Antibody variants against a Clostridium DUF1659 domain-containing protein

A phenylalanine stands out on one strand of the target, a DUF1659 domain-containing protein from Clostridium. Beside it lies a leucine-rich helical face, bordered by charged residues.

Target sequence: MAVNNVKTSKAINLICKVGVDNDGKDILKSQRFSKIKVSATDEELYELATEVDNLLAGEMKQVVKEEKGYLLG

Starting antibody Fv: VH: QITLKESGPTLVKPTQTLTLTCTFSGFGNAIGVIFISWIRQPPGKALEWLASILNEDTKYNNPSLKSRLTVTKDTSKNQVVLTMTNMDPVDTATYYCARLNPRLGFDYWGQGTLVTVSS VL: DIQMTQSPSSLSTSVGDRVTITCRASQGISNKLAWYQQKPGKAPKLLIYEASSLQSGVASRFSGSGSGTDFTFTISSLQPEDVATYFCQQQYGAYATFGQGTKLEIK

Predicted starting complex, target first:
Amino acid sequence: MAVNNVKTSKAINLICKVGVDNDGKDILKSQRFSKIKVSATDEELYELATEVDNLLAGEMKQVVKEEKGYLLG
Amino acid sequence: QITLKESGPTLVKPTQTLTLTCTFSGFGNAIGVIFISWIRQPPGKALEWLASILNEDTKYNNPSLKSRLTVTKDTSKNQVVLTMTNMDPVDTATYYCARLNPRLGFDYWGQGTLVTVSS
Amino acid sequence: DIQMTQSPSSLSTSVGDRVTITCRASQGISNKLAWYQQKPGKAPKLLIYEASSLQSGVASRFSGSGSGTDFTFTISSLQPEDVATYFCQQQYGAYATFGQGTKLEIK
């Protein structure tokens, strides 16, 4: 019995360093980009993250991919 | 091909709130995300960037206009809406929506809509 | 806030002449500068991006150079259809800023 993953949504969460606090710890800011086409490849998602990072003058630390879908059998 | 078109009132009275809609199509080739900016130009004067919306959670307003600007995106309608409060005759301008390409700048523009603010 | 100072404010010259317009940023913006052409009653048209790269479909007589704070836009041989106002624009960060424009006319 084959199980199909029917993807319904795709988003990325971009985590950037935006400064250092008084204790020397990184100050991180998260920016979420939702409603991306579910057909987007990981390369296209990373390119989007890079473009946003460059536009926002951030220091990108992590790109988190978020996917939601139904499992149907 | 990407197209953009501004719509909304062409005449508003001082103190009223302006609401403009940018309807876009042909966007989102690979990822379905389009960055939209609003830019205005008073007659015979320079262009002034007003706001950008990257997505519903990430928006930037021109700080010189303080909190007068609200920008929202309705992806179900392919629309971006600009709201600008407390209009004044100095806000008379042609208002454009444009695609913001992080590498290229504003590579696609709507035709613009002239908004006149007069008492 | 990054201010863009453009010069000259207007320029009148002859068909075939070389045209030079400059733009200065109030702080370093790397190569994050674009040039636009705007004809009366029309939206701006992107000509040059990343200071020196020619946008697709733009005539090769248009060029740009510079980095950091000082940028130059050049029309190598002015044509009648080039009568327009030209703007520089910076995108170093999320906030965009335009130069005041240069109105180009033919004598």
């Amino acid at each position: 019995m084959a199980v199909n993953n029917v993807k319904t949504s795709k988003a990325i969460n971009l985590i950037c360093k935006v400064g250092v606090d008084n204790d020397g710890k990184d100050i991180l800011k998260s920016q979420r980009f939702s409603k991306i086409k579910v057909s987007a490849t990981d390369e296209e998602l990373y390119e989007l993250a890079t473009e946003v990072d460059n536009l926002l003058a951030g220091e990108m630390k992590q790109v988190v991919k978020e996917e939601k879908g139904y499992l149907l059998g | 091909q990407i197209t953009l078109k501004e719509s909304g009132p062409t005449l508003v009275k001082p103190t009223q709130t302006l609401t403009l809609t940018c309807t876009f199509s042909g966007f989102g080739n690979a990822i379905g995300v389009i960055f939209i900016s609003w830019i205005r130009q008073p007659p015979g004067k320079a262009l002034e960037w007003l706001a950008s919306i990257l997505n519903e959670d990430t928006k930037y307003n021109n700080p010189s206009l303080k909190s007068r600007l609200t920008v929202t995106k309705d992806t179900s309608k392919n629309q971006v809406v600009l709201t600008m409060t407390n209009m004044d005759p100095v806000d008379t301008a042609t208002y454009y929506c444009a695609r913001l390409n992080p590498r290229l700048g504003f590579d696609y523009w709507g035709q613009g809509t002239l908004v006149t603010v007069s008492s | 806030d990054i201010q863009m100072t453009q010069s000259p404010s207007s320029l009148s010259t002859s068909v075939g002449d070389r045209v030079t317009i400059t733009c200065r940023a109030s702080q370093g913006i790397s190569n994050k500068l674009a040039w636009y052409q705007q004809k009366p009653g029309k939206a701006p048209k992107l000509l040059i991006y990343e200071a020196s790269s020619l946008q697709s479909g733009v005539a090769s007589r248009f060029s740009g150079s510079g980095s950091g704070t000082d940028f130059t836009f050049t029309i190598s041989s002015l044509q009648p259809e080039d009568v327009a106002t030209y703007f520089c624009q910076q995108q170093y960060g999320a906030y965009a800023t335009f130069g005041q424009g240069t109105k180009l006319e033919i004598k």

All structures and binding changes described here are computed, and none is confirmed by measurement. Residues are numbered sequentially along each chain, not by an antibody scheme. Each design is made from, and compared with, the best so far, called the working design.

Design 1. Consider heavy-chain Ile31 to Leu, Phe35 to Val and Asn55 to Arg, which together are predicted to worsen binding greatly. In the starting CDR-H1, Ile31 rests against target Ile36, Ala40, Glu44 and Leu48, while Phe35 covers target Leu48 and Val52. In CDR-H2, Asn55 hydrogen-bonds to the backbone of target Arg32. The variant cannot be placed reliably, but replacing a ring with valine may leave a hydrophobic gap.

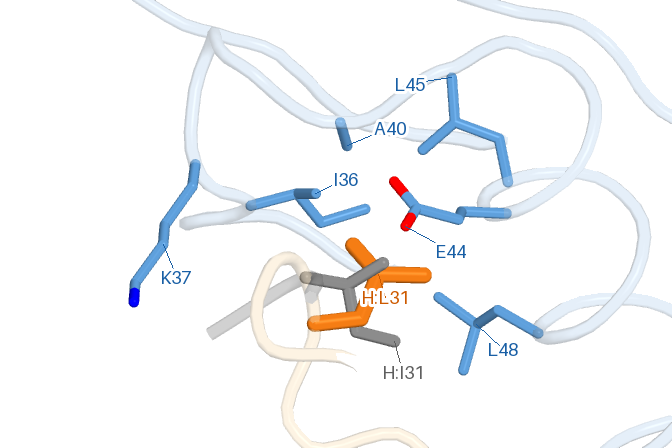
Heavy-chain Ile31 (gray) to Leu (orange), among target Ile36, Ala40, Glu44 and Leu48 (blue). Throughout, dashed lines are the polar contacts of just the one model drawn; the description keeps to bonds found in a majority of the models.

Design 2. The variant with heavy-chain Ile31 to Leu and light-chain Gly93 to Asp, set against the working design, is a weaker predicted binder. The glycine, in CDR-L3, only grazes target Leu55, and the new contacts are uncertain. Leucine's different branching or aspartate's charge could be responsible.

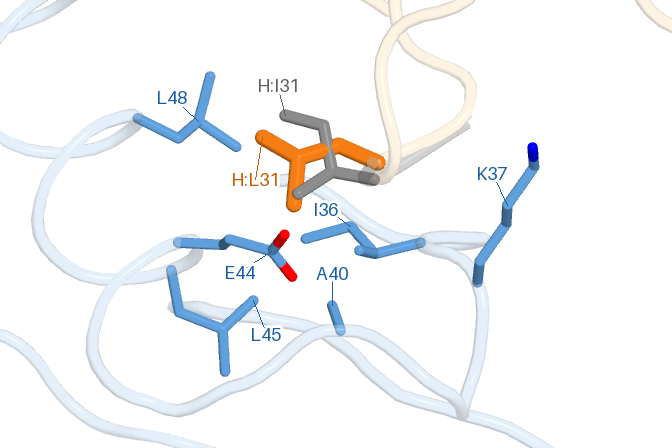
Heavy-chain Ile31 to Leu, near target Ile36, Lys37 and Leu48.

Design 3. One would expect light-chain Gly93 to Phe with Ala94 to Leu to bind more weakly than the working design. Light-chain Ala94 shares a backbone hydrogen bond with target Leu55. Two bulky neighbors might hinder that close approach, though no dependable structure shows this.

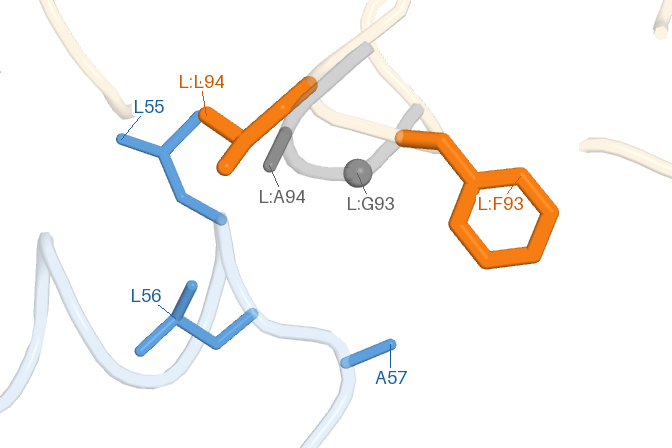
Light-chain Gly93 to Phe and Ala94 to Leu, beside target Leu55, Leu56 and Ala57.

Design 4. With heavy-chain Glu56 to Asp and Tyr60 to Lys, plus light-chain Ala94 to Thr, the binder is predicted to fall far short of the working design. In CDR-H2, Glu56 forms a salt bridge with target Lys35, and Tyr60 leans on target Leu56. The new geometry is unresolved, but aspartate has less reach, and lysine would bring charge to a hydrophobic contact.

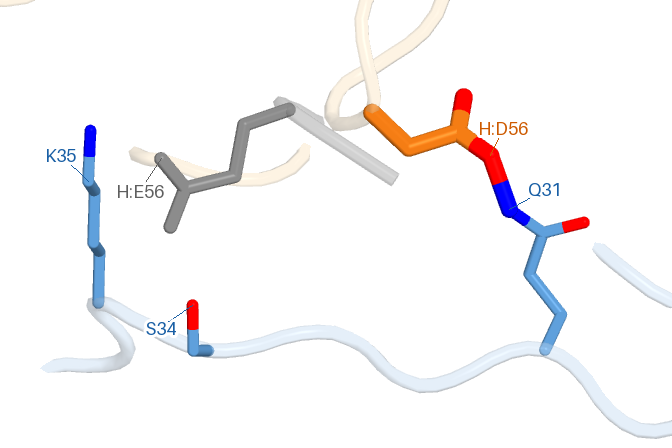
Heavy-chain Glu56 to Asp, near target Gln31, Ser34 and Lys35.

Design 5. Consider heavy-chain Leu54 to Ile and light-chain Gly93 to Ala, which sharply worsen modelled binding. Leu54 of CDR-H2 sits against target Phe33 and Leu55. Isoleucine is just as hydrophobic but branches nearer the backbone, so shape may matter here. Without a trustworthy structure, the alanine cannot be ruled out.

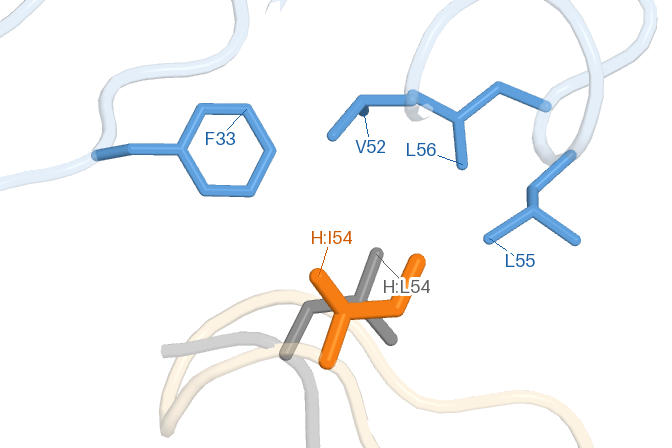
Heavy-chain Leu54 to Ile, among target Phe33, Val52 and Leu55.

Design 6. The heavy-chain Gly28 to Arg, Asn55 to Phe and Tyr60 to Arg variant is computed to be a weaker binder than the working design. Gly28 of CDR-H1 lies just within reach of target Lys37, where arginine could meet repulsion. Phenylalanine lacks asparagine's hydrogen-bonding amide, and the other arginine may suit target Leu56 poorly. These are inferences from the old contacts alone.

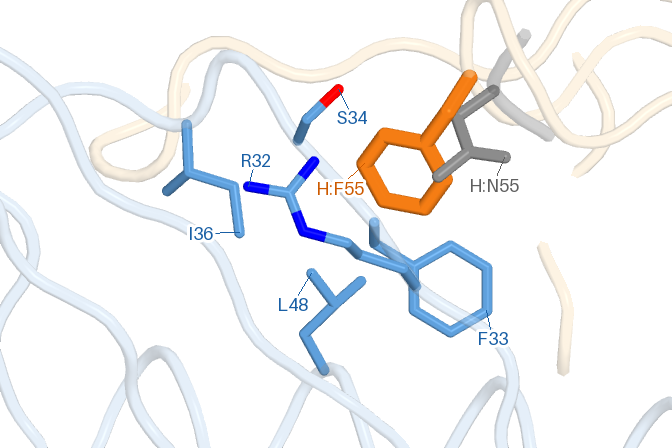
Heavy-chain Asn55 to Phe, beside target Arg32, Phe33 and Ser34.

Design 7. One would expect heavy-chain Gly32 to Ala, Glu56 to Val and Tyr60 to Val to loosen binding relative to the working design, which remains the starting antibody. The CDR-H1 glycine brushes target Lys35 and Lys37. Although the variant's placement is unclear, valine cannot keep the salt bridge to target Lys35, and the second valine may be too short to reach target Leu56.

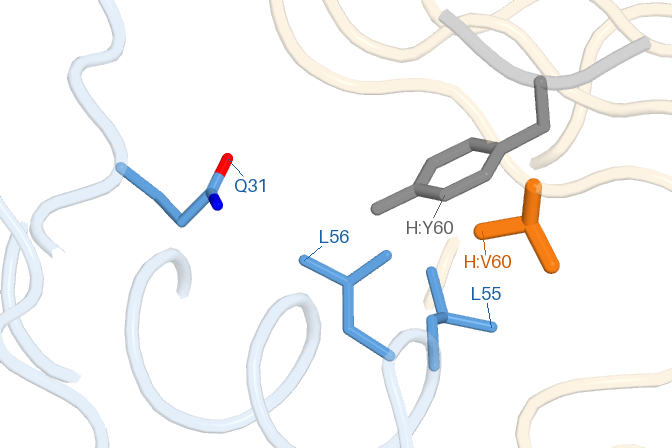
Heavy-chain Tyr60 to Val, near target Gln31, Leu55 and Leu56.

Design 8. With heavy-chain Ile31 to Thr and Thr58 to Val, plus light-chain Gly93 to Asn, the binder is predicted to outbind the working design. Heavy-chain Thr31 gives up target Ala40 but keeps its other contacts, including a backbone hydrogen bond with target Lys37. Heavy-chain Val58 still meets target Gln31 and Phe33, and a methyl in place of a hydroxyl plausibly suits that ring. Light-chain Asn93 stays peripheral. Elsewhere, heavy-chain Val33 reaches target Phe33 and heavy-chain Asn55 bonds to the backbone of target Ser34, while heavy-chain Phe35 loses target Val52 and light-chain Gln91 loses target Leu55. All three substitutions carry forward and share the credit.

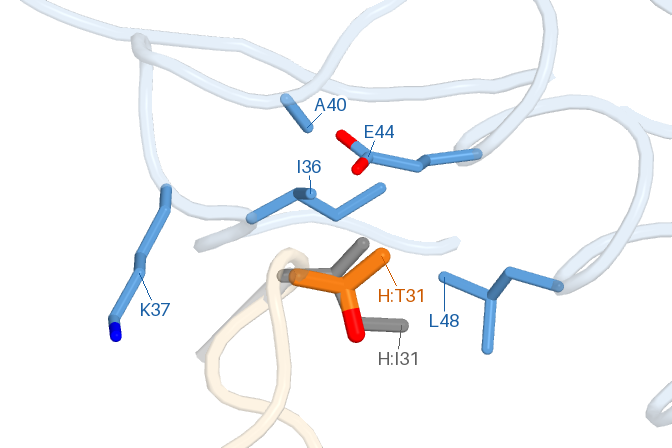
Heavy-chain Ile31 to Thr, among target Ile36, Lys37, Glu44 and Leu48.

Design 9. Consider heavy-chain Asp57 to Glu and Pro102 to Ala, which improve predicted binding. The CDR-H2 aspartate hydrogen-bonds to the backbone and side chain of target Ser34. Glutamate keeps those bonds and, probably through its extra length, adds a salt bridge to target Arg32 and packing against target Phe33 and Ser34. In CDR-H3, alanine touches target Glu51 and Leu55 just as proline does. Both substitutions join the working design.

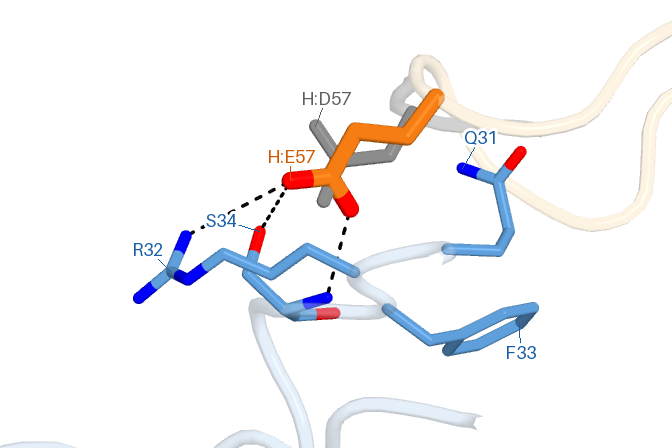
Heavy-chain Asp57 to Glu, beside target Arg32, Phe33 and Ser34.

Design 10. The heavy-chain Glu57 to Met and Leu100 to Asn variant, set against the working design, is a far weaker predicted binder. No reliable complex emerges. Methionine cannot form the salt bridge to target Arg32, however, and asparagine puts a polar group where the CDR-H3 leucine meets target Leu55. Either could be costly.

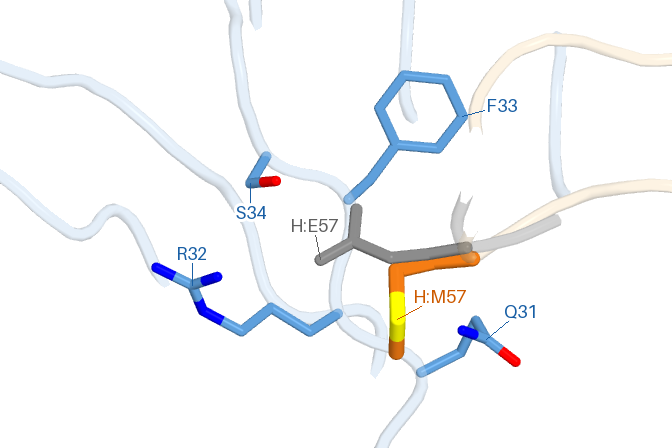
Heavy-chain Glu57 to Met, overlaid on the earlier design's pose beside target Arg32, Phe33 and Ser34.

Design 11. One would expect heavy-chain Phe35 to Leu with Asn55 to Lys to bind much more weakly than the working design. The phenylalanine now spans target Phe33, Leu48, Glu51 and Leu55, a surface leucine may not fill. Lysine may disrupt the asparagine's hydrogen bond to target Ser34 and adds positive charge near a basic stretch. Where either new side chain settles is unknown.

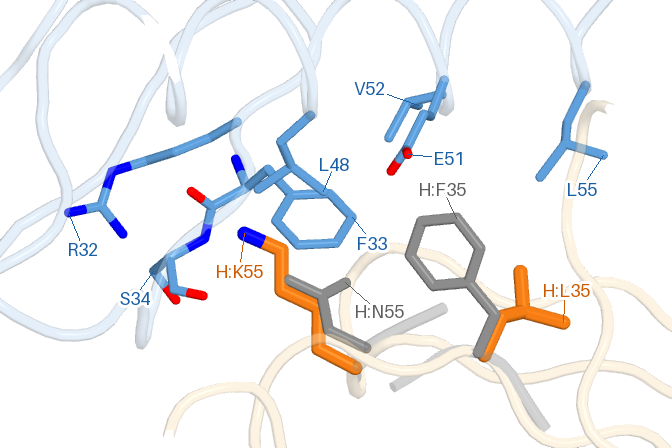
Heavy-chain Phe35 to Leu and Asn55 to Lys, overlaid on the earlier design's pose near target Phe33, Ser34, Leu48 and Leu55.

Design 12. With heavy-chain Val58 to Lys and Leu100 to Gln, the binder is expected to underperform the working design by a wide margin. The valine lies against target Gln31 and Phe33, and the leucine against target Leu55. The replacements cannot be located with confidence, but burying charged or polar groups on these largely hydrophobic surfaces is probably unfavorable.

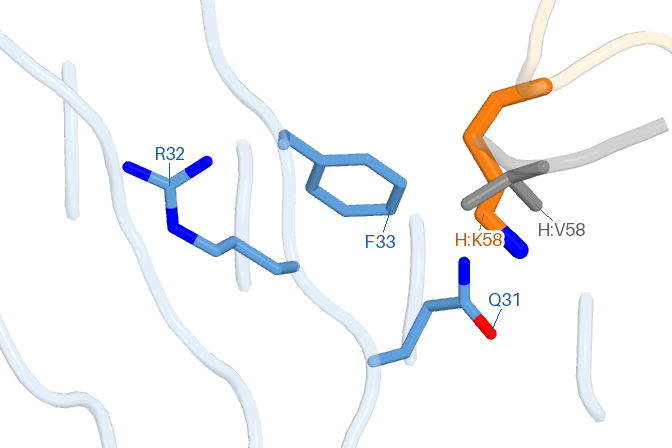
Heavy-chain Val58 to Lys, beside target Gln31, Arg32 and Phe33.

Design 13. Consider heavy-chain Tyr60 to Ile and light-chain Tyr92 to Val, which strengthen computed binding. Isoleucine keeps the contact with target Leu56, while the CDR-L3 valine skims target Asn54 and no longer reaches target Ala57. Heavy-chain Phe35 regains target Val52, heavy-chain Val58 picks up target Leu56, and the salt bridge from heavy-chain Glu56 to target Lys35 returns. Smaller side chains may let the surfaces settle together, though neither substitution is tested alone. Both carry forward.

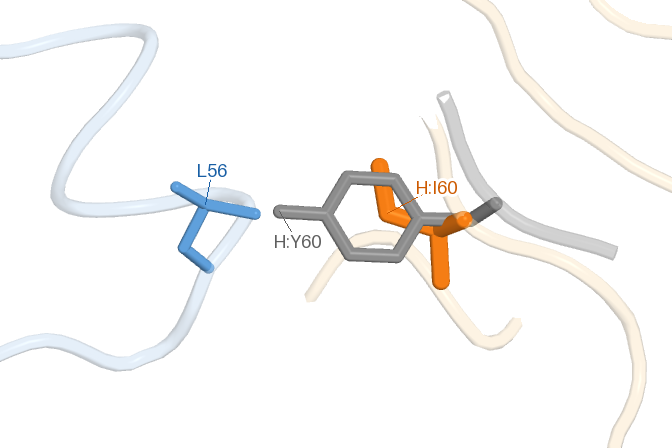
Heavy-chain Tyr60 to Ile, next to target Leu56.

Design 14. The heavy-chain Ala30 to Leu, Thr31 to Gln and Leu54 to Phe variant is modelled as a much weaker binder than the working design. The alanine and threonine both touch target Glu44, and the leucine nestles among target Phe33, Val52 and Leu55. Every substitution adds bulk at an existing contact, so crowding is plausible, although the resulting arrangement is uncertain.

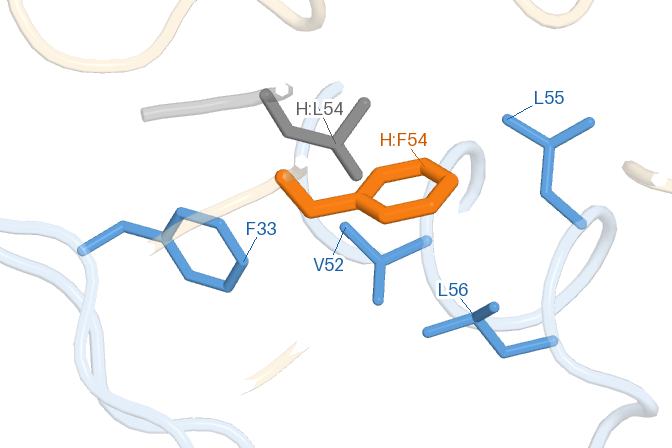
Heavy-chain Leu54 to Phe, among target Phe33, Val52 and Leu55.

Design 15. One would expect heavy-chain Asn29 to Gln with Val58 to Leu to bind about as tightly as the working design. The CDR-H1 glutamine loses a hydrogen bond from its backbone to target Lys37, while leucine keeps valine's contacts with target Gln31, Phe33 and Leu56. Heavy-chain Val33, Leu54 and Ile60 lose target Phe33, Val52 and Leu56, respectively. The contacts do not explain the even result, and neither substitution is kept.

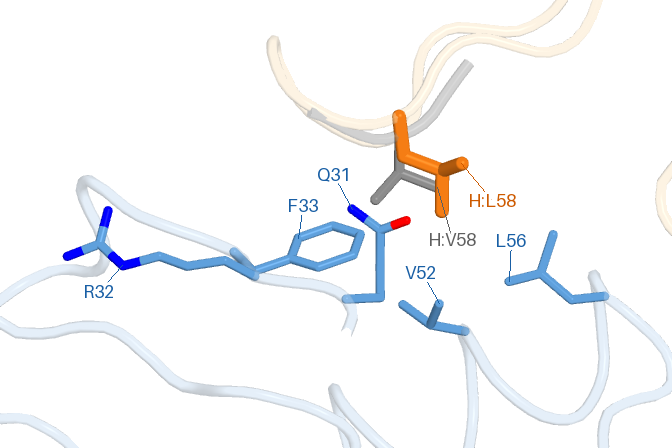
Heavy-chain Val58 to Leu, near target Gln31, Phe33 and Leu56.

The best overall is design 13, predicted to bind far better than the starting antibody. It carries heavy-chain Thr31, Glu57, Val58, Ile60 and Ala102, with light-chain Val92 and Asn93.

Final sequence: VH: QITLKESGPTLVKPTQTLTLTCTFSGFGNATGVIFISWIRQPPGKALEWLASILNEEVKINNPSLKSRLTVTKDTSKNQVVLTMTNMDPVDTATYYCARLNARLGFDYWGQGTLVTVSS VL: DIQMTQSPSSLSTSVGDRVTITCRASQGISNKLAWYQQKPGKAPKLLIYEASSLQSGVASRFSGSGSGTDFTFTISSLQPEDVATYFCQQQVNAYATFGQGTKLEIK

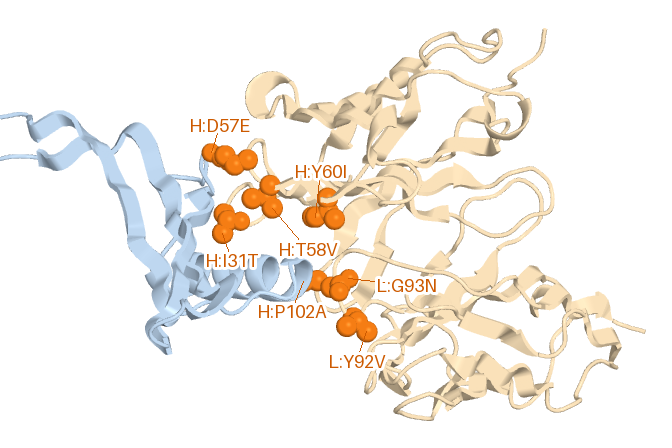
The final complex, with the target pale blue, the binder pale orange and side chains that differ from the start as orange spheres.

The predictions favor a closely fitted hydrophobic center over target Phe33, Leu48, Val52, Leu55 and Leu56. The heavy chain supplies it with an aromatic ring at 35, leucines at 54 and 100, valine or leucine at 58, and isoleucine at 60. At the rim, they favor heavy-chain glutamates at 56 and 57 to reach target Lys35 and Arg32, with a compact, neutral asparagine at 55. Backbone hydrogen bonds tie heavy-chain Thr31 to target Lys37 and light-chain Ala94 to target Leu55, and small side chains appear to suit both binder positions.

Because the substitutions come in groups, advice on any single position is an inference. On that basis, the predictions argue against charged or polar groups in the hydrophobic center and against positive charge at heavy-chain 55, 58 or 60. They also disfavor shrinking heavy-chain Phe35, reshaping heavy-chain Leu54, and shortening or neutralizing either glutamate.